Q: What chemical problem does this site pose?

A: The target, a bacterial Nif11 domain-containing protein, presents a largely helical surface where oily side chains lie among charged ones. A binder must cover the former without stranding the latter away from water or a partner. All structures and outcomes here are computed, not measured.

Q: The target sequence is: MRSAEVFVFKSILHLMKEDLKEEMLKKAKDGKLSCAEARQLAESLGLPYKEVGAAADELGIKIKDCQLGCF

The starting nanobody is: EVQLVESGGGVVQPGGSLRLSCAASGFTLSSGLMYWYRQAAGIERELIASIIFNGRTYYADSVKGRFTISRDNSENTMYLQMNSLRAEDTGLYYCVKATWETFDPDTPSEVWGQGTLVTVSS

The two are predicted to dock like this:
Amino acid sequence: MRSAEVFVFKSILHLMKEDLKEEMLKKAKDGKLSCAEARQLAESLGLPYKEVGAAADELGIKIKDCQLGCF
Amino acid sequence: EVQLVESGGGVVQPGGSLRLSCAASGFTLSSGLMYWYRQAAGIERELIASIIFNGRTYYADSVKGRFTISRDNSENTMYLQMNSLRAEDTGLYYCVKATWETFDPDTPSEVWGQGTLVTVSS
Repeated sequence: MRSAEVFVFKSILHLMKEDLKEEMLKKAKDGKLSCAEARQLAESLGLPYKEVGAAADELGIKIKDCQLGCF
Repeated sequence: EVQLVESGGGVVQPGGSLRLSCAASGFTLSSGLMYWYRQAAGIERELIASIIFNGRTYYADSVKGRFTISRDNSENTMYLQMNSLRAEDTGLYYCVKATWETFDPDTPSEVWGQGTLVTVSS
């Protein structure tokens, strides 16, 4: 990937990360999201599960109920 | 399987308009990051427009105000409306879906269409 493309992608990724955090705050209740809700968000937005997990960590949102709601 | 198919390219006079289409199969266009590249002969490819999961868009300065990226989720199709075309817009236009395991600008995996040719000449 060329340097000019990297700069453009960096700007786009910054916006995507911020917009992901906004969506997570809308869905969290009492600072928590279920694992099913987190997976569903990742799938509906077309984003990697790892990035949703990282955004939750940055926001202090706990992902819960991974036993039943994640399968 | 994931596939992208572009269409709508052709020959047009300067000042004219074209609408490119990018039909997706194997995934839902309403998600992630999608964009258009173009490549003219002898020139490095250029990312010209993008759209992300919430509809936010980006345009390169070379096309801003003339081109509009959009998405029709019911048809699972992305569009590029190109107005006020100039000779320098001539090139092969690709739609691309970015896929990442992490948000790292150096490491995206990309799914590309085969491209559709746009020729702007009198």

Numbering is sequential along each chain, not an antibody scheme. With binder mutations L33Y and E110I, does it hold on as well as before?

A: No, it is predicted to hold less well. In CDR1, Leu33 rests against target Phe9, Ile12 and Met16, while CDR3's Glu110 grazes target Met1 and Phe9. Tyrosine may crowd that patch, but the variant cannot be placed reliably.

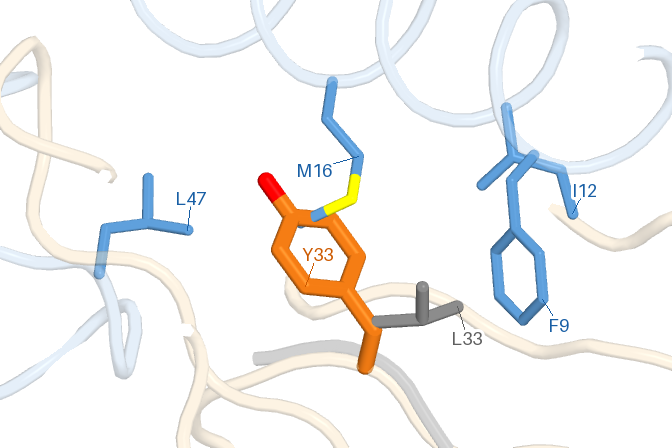
L33Y overlaid on the parent's pose near target Phe9, Ile12 and Met16, with the old side chain gray, the new orange and target residues blue. Throughout, dashed lines are the polar contacts of just the one model drawn; the text counts only contacts that most of the models share.

Q: If N54E and E110V were the only differences, would binding stay the same?

A: No, predicted binding decreases. Asn54 in CDR2 hydrogen-bonds to target Asp19, which glutamate could repel, though the new geometry is uncertain.

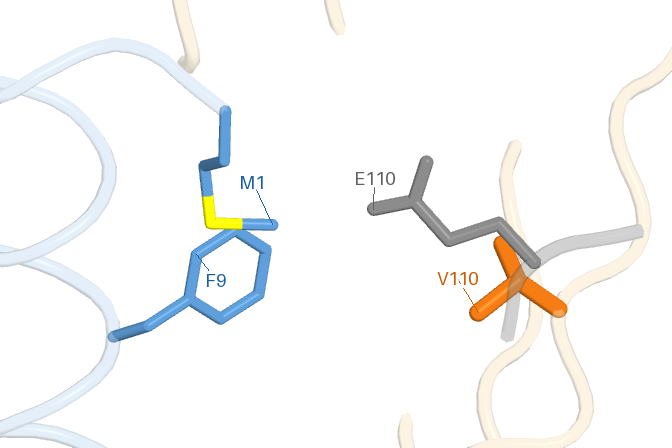
E110V overlaid on the parent's pose, near target Met1 and Phe9.

Q: Give me a call on S31T with F53Y: keep, cut or indifferent?

A: Cut; modelled binding worsens. Ser31 in CDR1 touches target Leu45, and Phe53 in CDR2 nestles among target Met16, Asp19, Leu20, Leu45 and Leu47. No dependable arrangement emerges, and either mutation could be responsible.

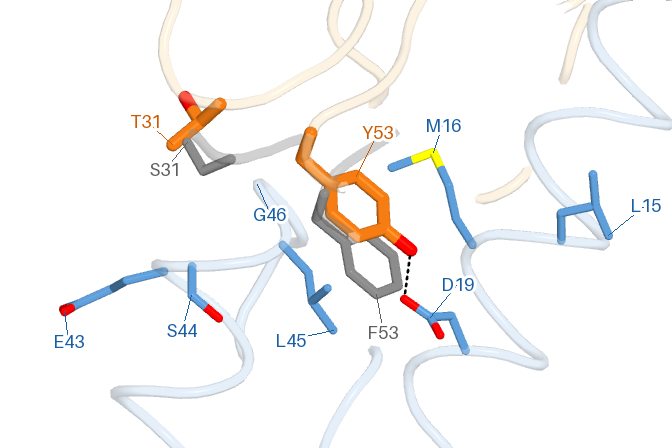
F53Y and S31T near target Met16, Asp19 and Leu45.

Q: Does the I52L, F53Y variant hold on as well?

A: No, its expected grip is weaker. Ile52 in CDR2 shares target Met16 with binder Phe53. Shifting a branch and adding a hydroxyl may disturb their fit, although the new contacts are unresolved.

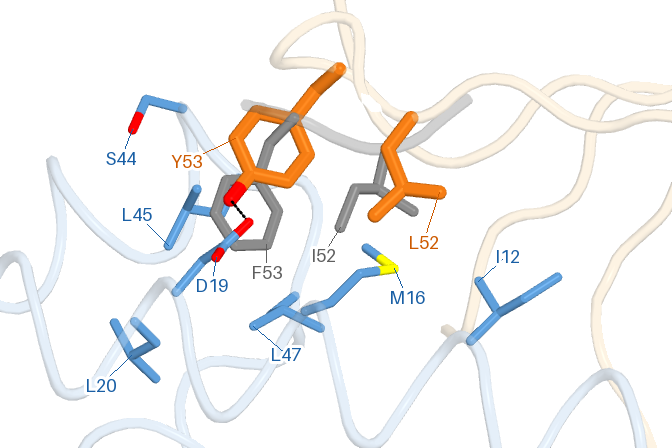
F53Y and I52L near target Ile12, Met16 and Leu45.

Q: Would S31T with W100F leave binding unchanged?

A: No, predicted binding increases, and this becomes the parent sequence. Thr31 keeps target Leu45 and adds Gly46. In CDR3, Trp100 meets target Phe9 and Leu13, whereas Phe100 meets target Leu13, Met16 and Pro48. The smaller ring may settle better there, though threonine's extra methyl could also contribute.

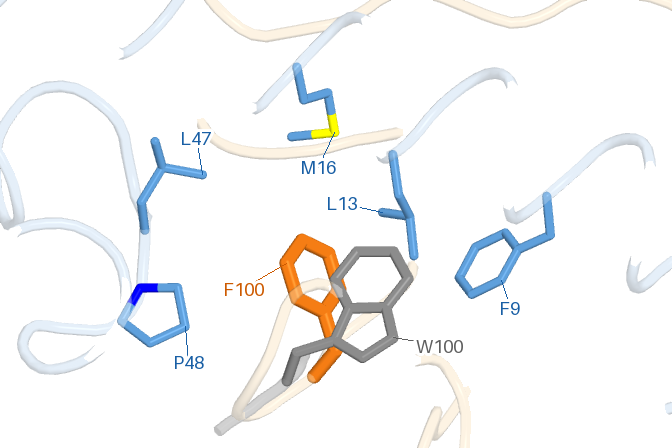
W100F among target Phe9, Leu13, Met16 and Pro48.

Q: Keep or cut I52L with F53Q?

A: Cut; computed binding worsens sharply, with no trustworthy placement. Both original residues lean on target Met16, and polar glutamine probably replaces the ring's oily surface poorly.

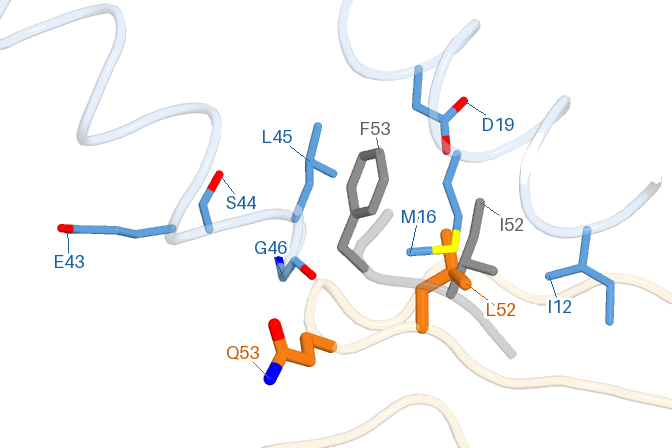
F53Q and I52L near target Met16, Asp19 and Leu45.

Q: Is the hold as good with F100W and T102D?

A: No, it is predicted to loosen. Trp100 regains target Phe9 but gives up Met16 and Pro48. Thr102 lies against target Lys50, which Asp102 only brushes despite its opposite charge. Binder Phe103 also loses its backbone hydrogen bond to target Glu51.

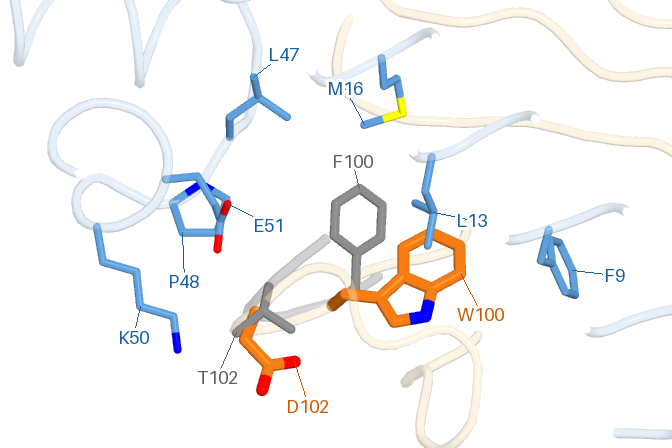
F100W and T102D near target Phe9, Pro48 and Lys50.

Q: Would binding stay the same with F53L and T102R?

A: No, it falls steeply in the prediction. Leucine may underfill Phe53's space between target Met16 and Leu45, and Arg102 could repel target Lys50. Without a reliable structure, both remain inferences.

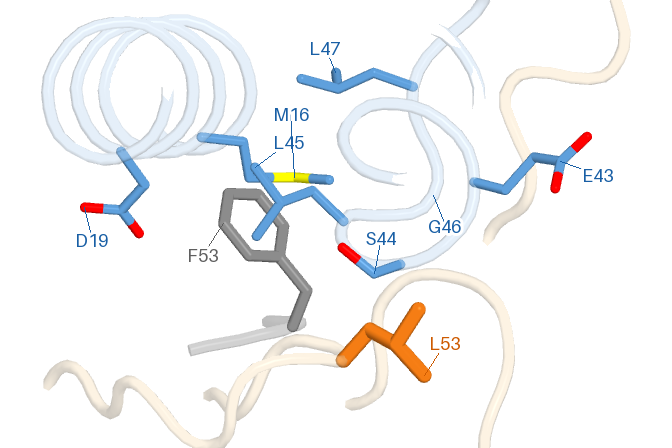
F53L near target Met16, Leu45 and Leu47.

Q: What is the call on L33V with I52M?

A: Cut; expected binding is far worse, and the docking is unclear. Both parent residues touch target Met16. Shorter valine and flexible methionine might cover that area less snugly.

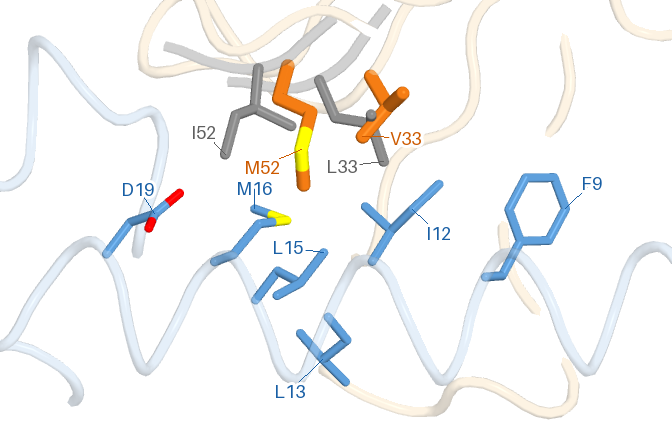
I52M and L33V near target Phe9, Ile12 and Met16.

Q: Does the present parent sequence hold on as well with I52L and F53Y?

A: No, its modelled hold is much weaker. Again no clear arrangement replaces the contacts around target Met16, so binder Thr31 and Phe100 do not rescue this pair.

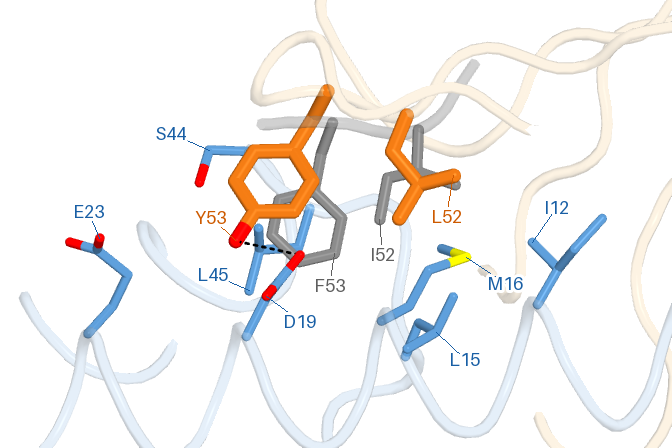
F53Y and I52L near target Leu15, Met16 and Asp19.

Q: If only F103K and E110W differed, would binding be unchanged?

A: No, predicted binding drops greatly. Phe103 spans target Leu13, Lys17, Leu20, Leu47 and Glu51, while binder Glu110 just skims target Met1. Losing the ring seems the likelier cost, but the variant's position is undetermined.

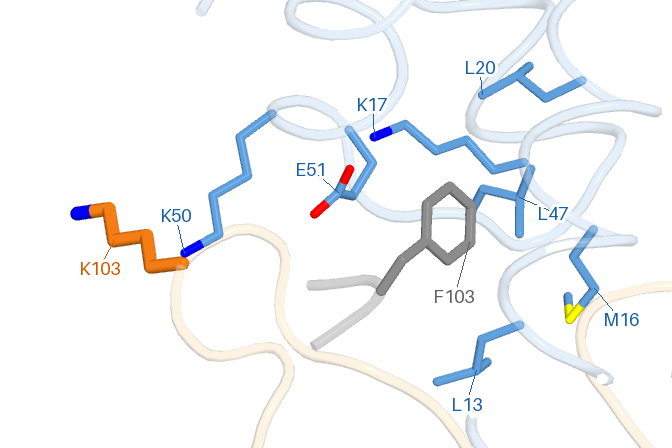
F103K overlaid on the parent's pose, near target Leu13, Lys17 and Glu51.

Q: Keep, cut or indifferent on F53M with N54R?

A: Cut; computed binding is far poorer, with no settled geometry. Methionine lacks the flat face that meets target Met16 and Leu45. Arginine, although attractive to target Asp19, may be too long to replace asparagine's hydrogen bond.

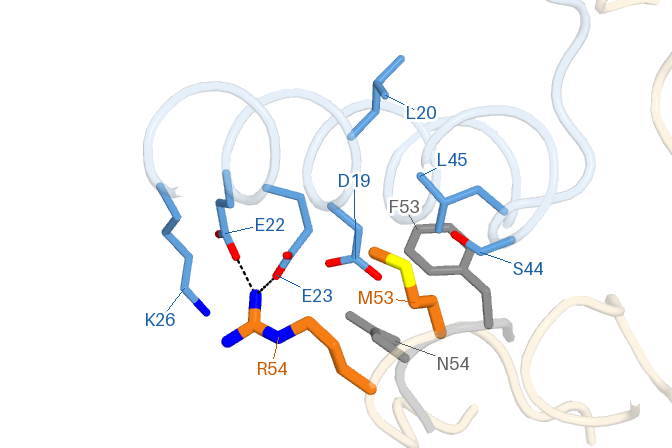
F53M and N54R near target Asp19, Glu23 and Leu45.

Q: Does the F53Y, T102D variant keep its grip?

A: No, it is predicted to hold far less well. Both mutations add polarity, one beside target Met16 and Leu47, the other beside target Lys50. Shedding water may cost more, though the new contacts cannot be assigned.

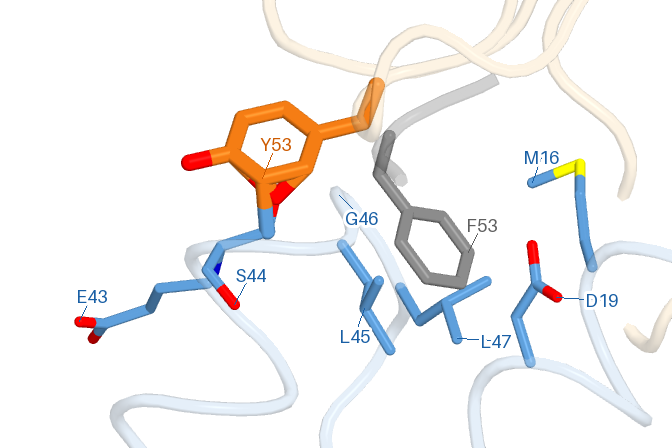
F53Y near target Met16, Asp19 and Leu47.

Q: Would I52E with F103G leave binding the same?

A: No, expected binding decreases, and the fit is uncertain. Glutamate brings charge to an oily contact with target Met16, and glycine removes the ring covering target Leu13 and Leu20. Either could hurt.

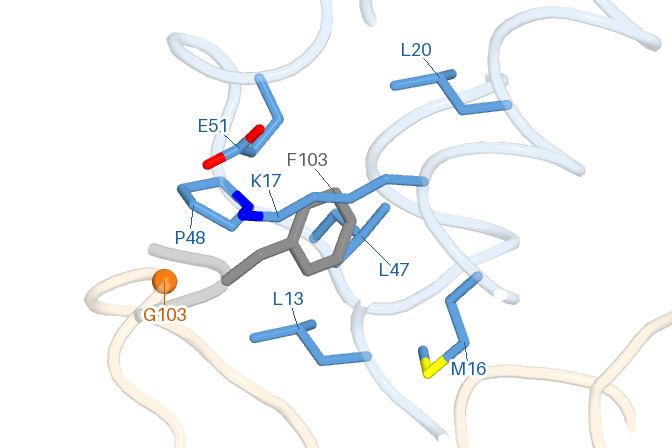
F103G near target Leu13, Leu20 and Leu47.

Q: Your call on T31V with F53M?

A: Cut; modelled binding worsens greatly. Valine removes the hydroxyl near target Leu45 and Gly46, and methionine removes the ring against the same loop. The structure is too doubtful to say which matters.

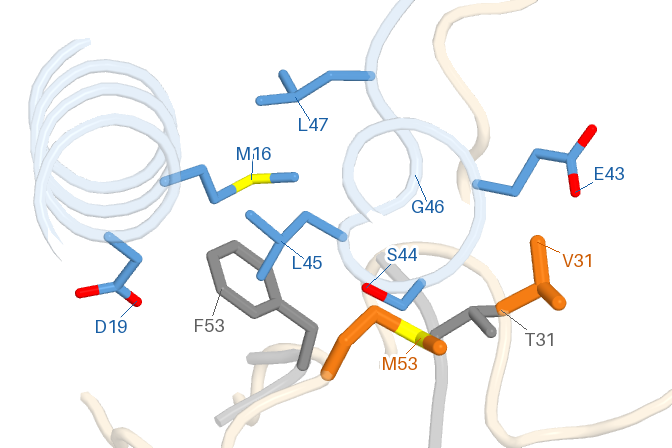
F53M and T31V near target Leu45, Gly46 and Leu47.

Q: Does the R56D, P108I variant hold on as well as before?

A: Yes, and far better by prediction, making it the parent sequence. In CDR3, Ile108 touches target Met1 and Phe9, as proline does. In CDR2, Asp56 keeps target Leu15 but trades a salt bridge with target Asp19 for a like-charge encounter. Binder Leu47 gains target Phe9 and binder Ile52 gains target Leu15, while binder Phe100 loses target Leu13. Isoleucine may fit well enough to outweigh the repulsion, but the contacts do not explain so large a gain.

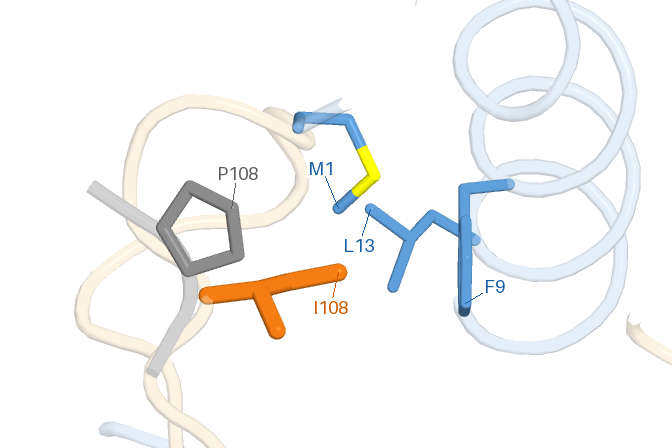
P108I near target Met1, Phe9 and Leu13.

Q: Would binding remain the same with T31S and F53Y?

A: No, computed binding decreases sharply. Tyr53 gains a hydrogen bond to target Asp19 but leaves target Leu47, and Ser31 makes no lasting contact. Binder Gly32 loses its backbone hydrogen bond with target Leu45, and binder Leu33 and Ile52 lose target Met16 and Leu15, respectively. A new hydrogen bond from binder Tyr37 to target Glu5 and Phe100's return to target Leu13 apparently cannot compensate.

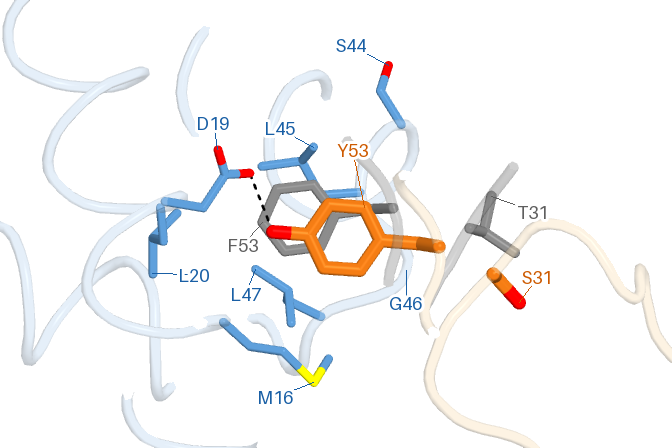
F53Y and T31S near target Asp19, Leu45 and Gly46.

Q: Keep or cut T102R with F103V?

A: Cut; predicted binding is much worse, with no credible placement. Thr102 adjoins target Lys50 and Glu51, where arginine may fit awkwardly. Valine probably cannot match Phe103's reach from target Leu13 to Leu47.

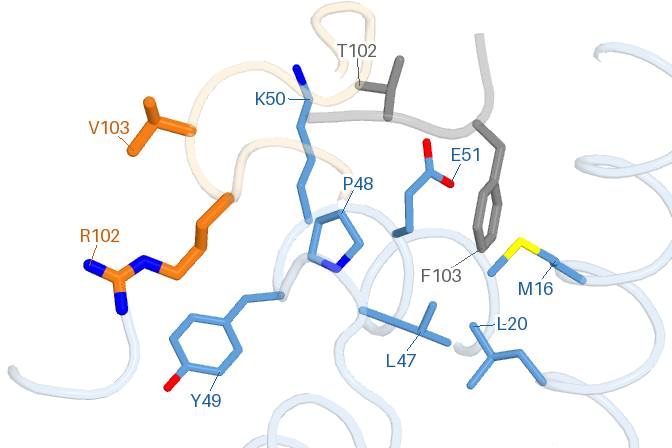
F103V and T102R overlaid on the parent's pose, near target Leu47, Lys50 and Glu51.

Q: Is the hold as good with Y35I and D56R?

A: Yes, it is predicted to be better, so both carry forward. Ile35 in CDR1 keeps tyrosine's contact with target Phe9, and Arg56 restores the salt bridge to target Asp19. Binder Phe100 regains target Leu13, while binder Ile52 loses target Leu15. Replacing repulsion with attraction plausibly helps, though neither mutation is tested alone.

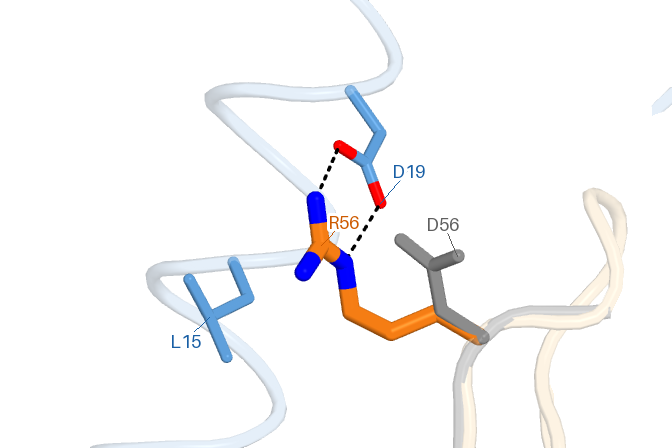
D56R near target Leu15 and Asp19.

Q: Which design ranks best overall?

A: That last variant, carrying S31T, Y35I, W100F and P108I. Its interface is confidently modelled, and its predicted binding is far better than the start's. Its sequence is: EVQLVESGGGVVQPGGSLRLSCAASGFTLSTGLMIWYRQAAGIERELIASIIFNGRTYYADSVKGRFTISRDNSENTMYLQMNSLRAEDTGLYYCVKATFETFDPDTISEVWGQGTLVTVSS

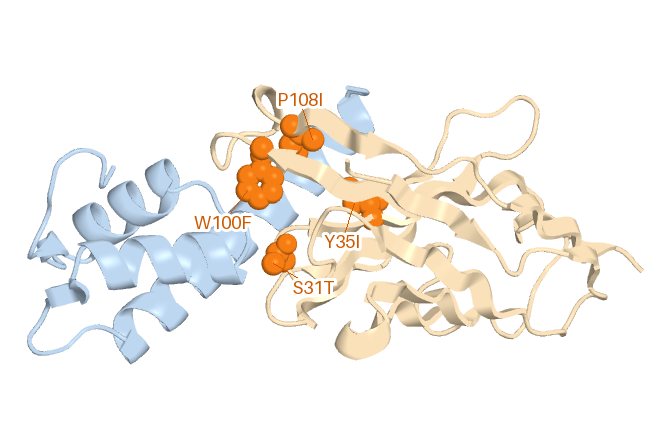
The final complex, with the target pale blue, the binder pale orange and side chains differing from the start as orange spheres.

Q: What does this target want from a binder?

A: The predictions favor well-fitted hydrophobic side chains: binder Leu33, Ile35, Ile52 and Ile108 over target Met1, Phe9, Ile12 and Met16, and phenylalanines at binder positions 53, 100 and 103 around target Met16 and Leu47. At the rim, they favor binder Thr31 and the Gly32 backbone against target Leu45, binder Thr102 beside target Lys50, and binder Asn54 and Arg56 paired with target Asp19. Framework Glu44 and Arg45 add salt bridges to target Arg2 and Glu5.

Because mutations come in pairs, individual preferences are inferred. Still, every variant replacing binder Phe53 or Phe103 ranks lower, even with tyrosine at 53. The predictions also discourage reshaping Leu33 or Ile52, or putting a charge at binder position 54 or 102.